Reading the interface between a minibinder and a DUF3558 protein

Our starting design is a 64-residue minibinder that lies across several strands and the neighbouring loops of its target, a DUF3558 domain-containing protein from Amycolatopsis. All the structures and binding effects here are predicted by computer, and none has been measured.

The target sequence: MDIPIDLARFKQAPCSGLTDAQAQELVGPTVESKARPNGDAGPGCGWSPPAAARPLVYVVFGGQTNRGLTAVYEAKGKAYKFVEPLASVDDYPLVAFGAEDERATKGHCLVAVGTSNSEVISIGLEQSEANIGKKDPCDTAREVAIRVLATVRGAN

The starting binder: MSEEEETIRVVLEDLHKKGFEVVFEFEAEPEPNIPNLLIIPTPDVVEVIVKVNGKERVFILEPK

The binder's second strand lays I40 on target Y58 and T42 on target V60 and S122. In the following loop, P43 nestles among hydrophobic target residues while D44 hydrogen-bonds to the target loop at Q64 and T65. On the third strand, E47 meets target R36, D40 and A41, and from the helix K18 reaches an acidic patch. This design is our first baseline, and a candidate's changes are carried forward only if it beats the baseline of the moment.

Binder F26, on the first strand, rests against target D40. Would F26->R be preferred over the baseline for engaging the target? Yes, it is predicted to bind better, and it becomes the baseline. The arginine forms a salt bridge with D40. It also comes near the positive target R36, but giving an acid a charged partner in place of an aromatic ring apparently outweighs that repulsion.

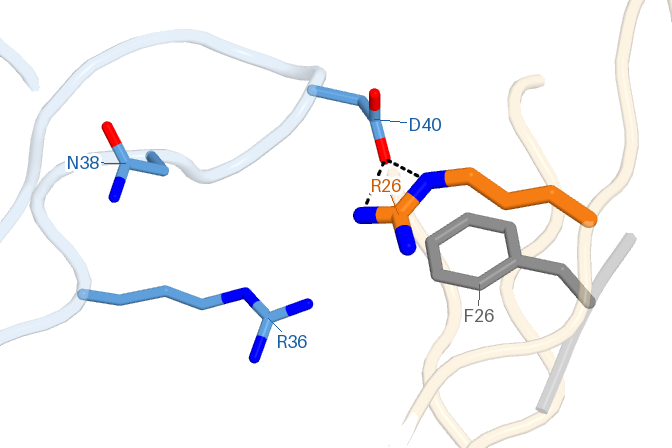
F26->R beside target R36, N38 and D40, with the old side chain in gray, the new one in orange and target residues in blue. Throughout, dashed lines are the polar contacts of just the one model drawn; the description keeps to bonds found in a majority of the models.

On the binder's second strand, P41 touches target L110, and T42 adds a backbone hydrogen bond with target Y80 to its packing on V60 and S122. Suppose P41->K + T42->M were introduced. What would happen to binding? It would probably weaken greatly. The candidate cannot be placed reliably, so we have no new contacts to read. Two long side chains may crowd a close fit, though either could be responsible.

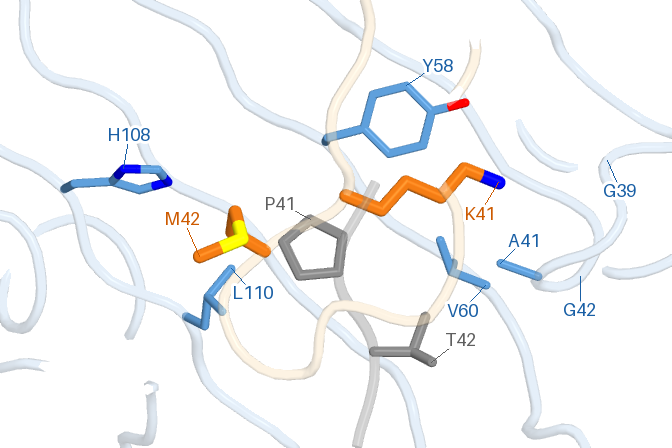
P41->K + T42->M laid onto the earlier design's pose, with target residues including Y58, V60 and L110.

Binder L38 grazes target Y58. Binder E47 and, on the fourth strand, E56 both pair with target R36, and E47 also hydrogen-bonds to the backbone of target D40 and A41. Should L38->A + E47->D + E56->Y be considered a gain-of-binding candidate? No, predicted binding is about the same. A38 and Y56 make no lasting contact, and binder E31 loses its salt bridge to R36. However, D47 retains the links to R36 and the D40 backbone, suggesting that a shorter acid can do much of the job.

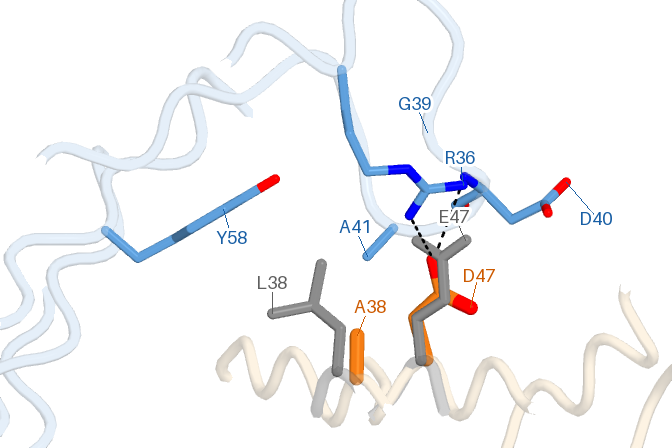
L38->A + E47->D near target R36, D40, A41 and Y58.

Binder R26 pairs with target D40, I49 on the third strand leans on target R36, and the terminal K64 brushes target K78 and A79. Would R26->Q + I49->T + K64->Y be preferred? No, the baseline is predicted to bind far better, and the candidate has no trustworthy placement. Glutamine cannot form the salt bridge to D40, which may contribute, but its effect cannot be separated from the other two.

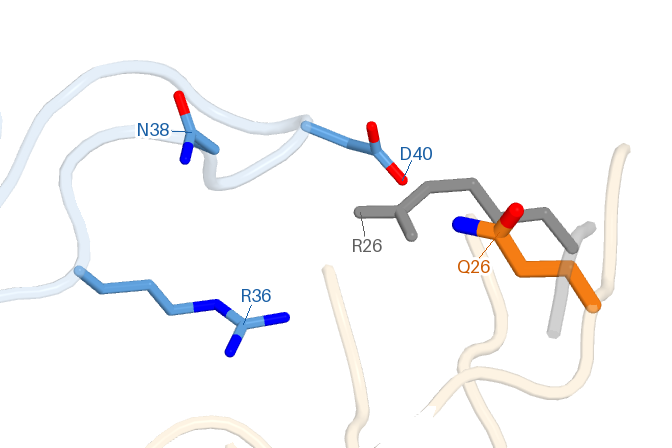
R26->Q with target R36, N38 and D40.

Binder loop residue E31 forms a salt bridge with target R36, and I40 lies against target Y58. Suppose we introduce E31->D + I40->L. What happens? Binding is expected to weaken. D31 only skims target A35 and R36, while L40 still meets Y58. The shorter acid seems to fall short of its partner, although leucine's different shape could also matter.

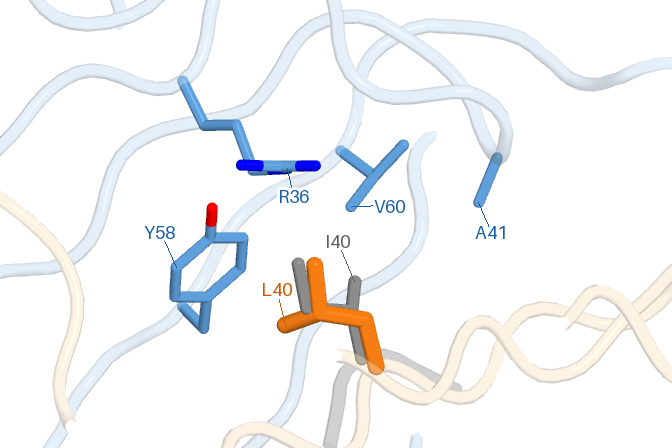
I40->L among target R36, A41, Y58 and V60.

Binder loop residue I34 lightly touches target R36, while E47 holds both R36 and the backbone of target D40 and A41. Should I34->M + E47->M count as a gain? No, it brings a large predicted loss of binding. M34 just reaches target K34. M47 still lies against D40 and A41, but without the hydrogen bonds or salt bridge, and binder E31 also lets go of R36. The missing carboxylate at position 47 is the likeliest cause, since the candidate with aspartate there holds up.

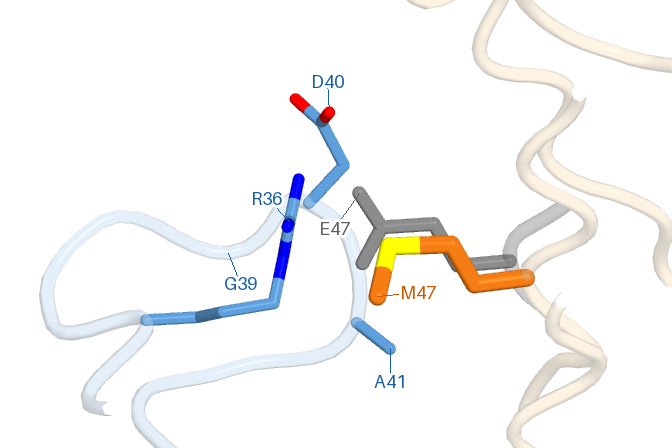
E47->M beside target R36, G39, D40 and A41.

Binder P41 sits on target L110, and D44 fits against target G63, Q64 and T65, hydrogen-bonding to the latter two. Would P41->L + D44->N engage the target better than the baseline? No, its computed binding is far weaker. L41 still contacts L110, but N44 merely touches T65, and binder P63 leaves target A75 and Y80. The target loop probably prefers a charged hydrogen-bond acceptor to a neutral amide, though bulk at position 41 may add to the loss.

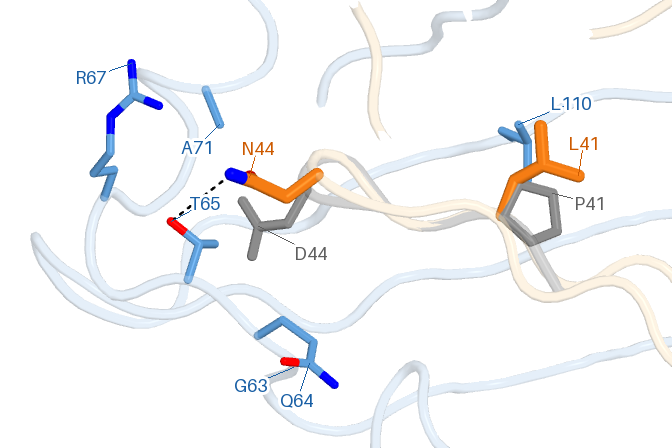
P41->L + D44->N with target residues including Q64, T65, R67 and L110.

Binder P43 nestles among target V72, F97 and V120 and makes a backbone hydrogen bond to Y80, while binder I49 rests on target R36. Suppose P43->M + I49->H were introduced. How would binding respond? It would probably fall sharply. No dependable bound arrangement emerges. Proline plausibly both shapes the loop and fits the hydrophobic patch, which flexible methionine may fail to do, but histidine beside R36 could share the blame.

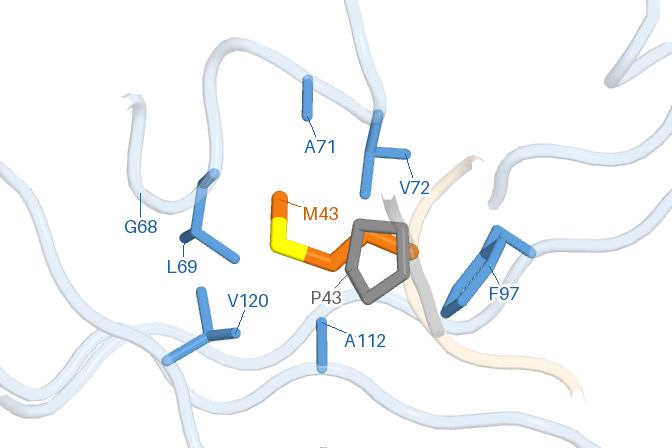
P43->M laid onto the earlier design's pose, with target residues including V72, F97, A112 and V120.

Binder loop residue N33 touches target K34, and P41 touches target L110. Should N33->D + P41->A be considered a gain? Yes, it gains predicted binding, and both changes enter the baseline. Each new residue keeps the same partner, while binder E31 and E47 lose their salt bridges to target R36, so the contacts do not explain the improvement. An acid near K34 or a smaller residue against L110 might help, but neither is tested alone.

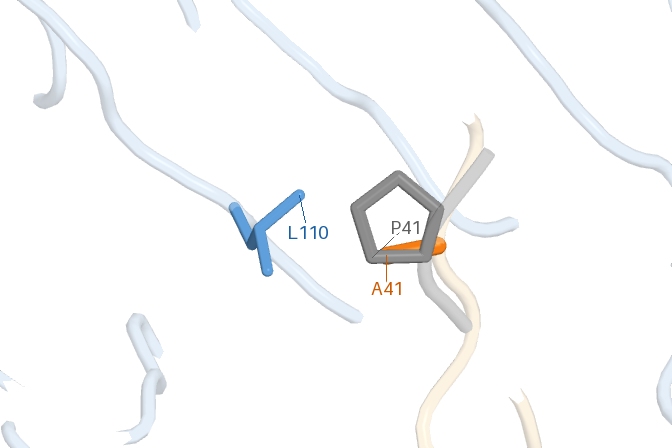
P41->A beside target L110.

Binder V11, in the helix, has no persistent target contact, and F24 on the first strand grazes target D40. Would V11->I + F24->M be preferred over the baseline? No, neither design is predicted to bind better. I11 stays out of contact and M24 settles against D40. A nonpolar side chain presumably gains little from touching an acid.

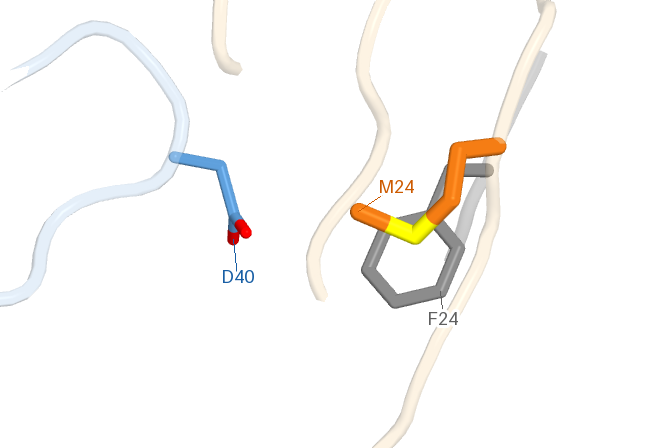
F24->M beside target D40.

Binder K18 lies along target A99 and E100 and pairs with E102, while D44 hydrogen-bonds to target Q64 and T65 and pairs with R67. Suppose we make K18->W + D44->L. What becomes of binding? It is expected to weaken severely. W18 contacts target K81, A99 and E100, and L44 contacts target T65, R67 and A71, but both salt bridges and those hydrogen bonds vanish. Hydrophobic bulk seems a poor substitute on these polar surfaces.

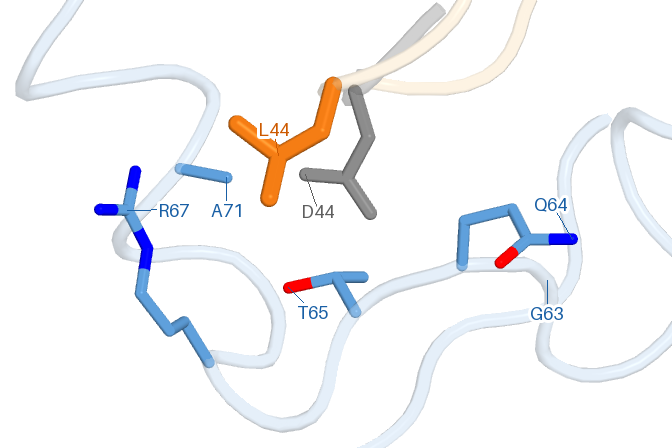
D44->L among target G63, Q64, T65, R67 and A71.

In the baseline, K18 pairs with target E102, E31 only brushes target R36, and T42 fits against target V60 and S122. Is K18->L + E31->K + T42->S a gain-of-binding candidate? No, it loses heavily in the prediction, and its position on the target becomes uncertain. Removing a salt bridge, putting a positive charge near R36 and dropping threonine's methyl group are all plausible costs that we cannot tell apart.

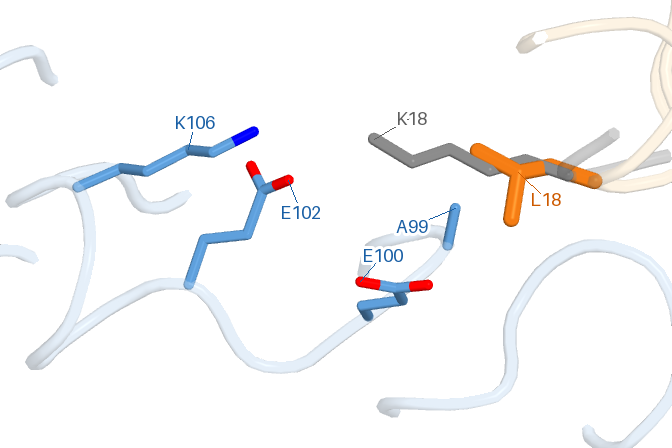
K18->L with target A99, E100, E102 and K106.

Binder I40 still lies against target Y58. Would I40->L on its own be preferred? No, the baseline is predicted to bind far better. Leucine also touches Y58, so the contacts offer no explanation, but here the loss belongs to a single change. Isoleucine branches next to the backbone, which may suit both the strand and the fit against the ring. This suggests that leucine also contributes to the earlier loss alongside E31->D.

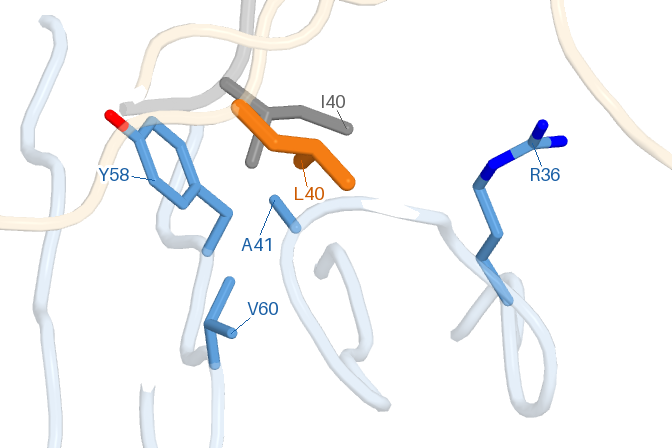
I40->L with target R36, A41, Y58 and V60.

Binder A41 contacts target L110, and binder V45, on the third strand, contacts target A41 and Q64. Suppose A41->G + V45->I were introduced. What would happen to binding? The prediction is little change at all. G41 skims target L110 and S122, I45 keeps valine's partners, and binder E47 regains its salt bridge to target R36. Close packing on L110 may be dispensable, unless the two changes offset each other.

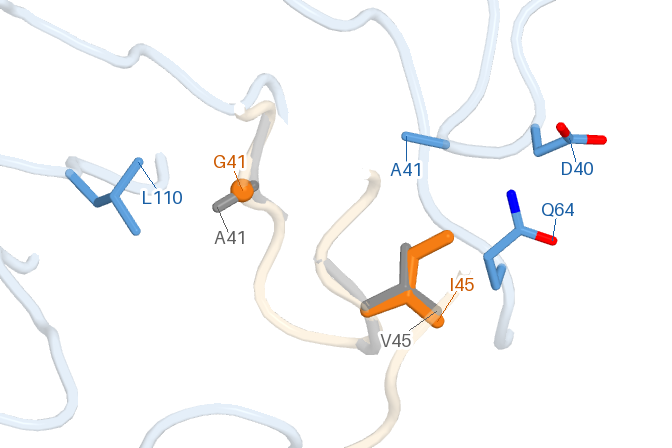
Binder A41->G + V45->I with target D40, A41, Q64 and L110.

Binder E62, on the fourth strand, has no regular partner on the target. Should E62->M be considered a gain? No, computed binding is neutral. Methionine finds no partner either, although neighbouring P63 picks up target A79. This position probably lies too far outside the interface to matter much.

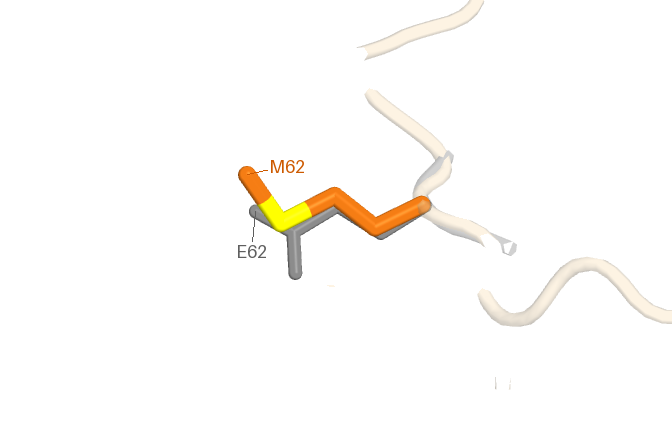
E62->M, with no target residue close enough to be drawn.

Binder I8 and H16 sit in the helix without sustained target contact, and E56 pairs with target R36. Would I8->L + H16->K + E56->Q be preferred over the baseline? Yes, it is predicted to bind better, and all three changes are kept. L8 and K16 remain out of contact, and Q56 only grazes R36. Binder I49 loses touch with that arginine, while binder E31 and E47 both regain salt bridges to it. Removing a competing acid may free R36 for better partners, though the helix changes could help indirectly.

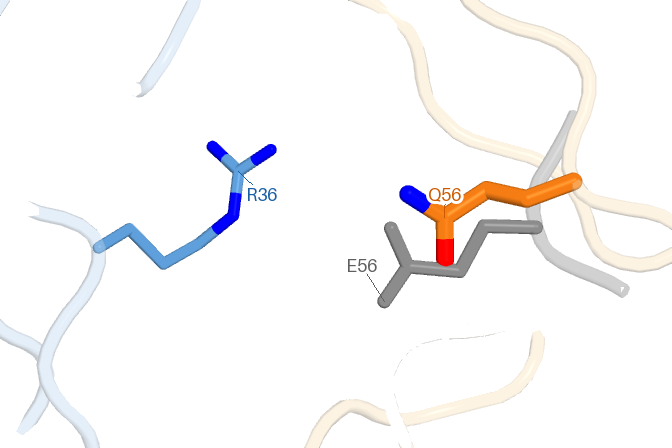
E56->Q beside target R36.

Binder K18 now pairs with target E100, D44 with target R67 and E47 with target R36, and both binder acids hydrogen-bond to target backbone. Suppose we introduce K18->Q + D44->E + E47->Y. What happens? Modelled binding weakens greatly. All three salt bridges disappear. Q18 touches target A99, E44 keeps the hydrogen bonds to target Q64 and T65, and Y47 lies on target D40 and A41 without bonding to them. The loss fits a need for an acid at position 47, but any of the three changes could contribute.

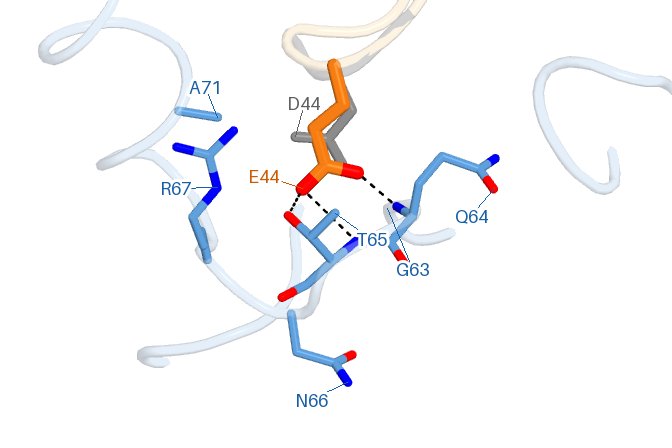
D44->E with target residues including G63, Q64, T65 and R67.

The best design overall therefore carries I8->L + H16->K + F26->R + N33->D + P41->A + E56->Q. Its interface is modelled with confidence, and it is predicted to bind far better than the starting design.

Its sequence: MSEEEETLRVVLEDLKKKGFEVVFEREAEPEPDIPNLLIIATPDVVEVIVKVNGKQRVFILEPK

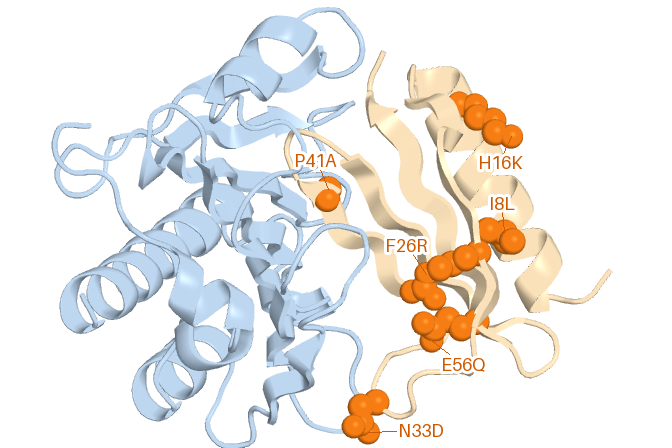
The whole final complex, with the target pale blue, the binder pale orange and the side chains that differ from the start as orange spheres.

What, then, does this target want? The predictions favor a closely fitted binder strand and loop: isoleucine at 40 against target Y58, a small residue at 41, threonine at 42 against target V60 and S122, and proline at 43 among target V72, F97 and V120. Beside these they favor acids that hydrogen-bond to target backbone, namely aspartate at binder position 44 and glutamate, or perhaps aspartate, at 47. Around the edge they favor arginine at 26 facing target D40, and they are consistent with lysine at 18 near target E100, glutamate at 31 near target R36 and aspartate at 33 near target K34.

The predictions argue against leucine at binder position 40, longer side chains at 41 through 43, and uncharged replacements at 44 or 47. The preferences at 26 and 40 are the firmest because single changes show them, while the others are inferred from changes made together.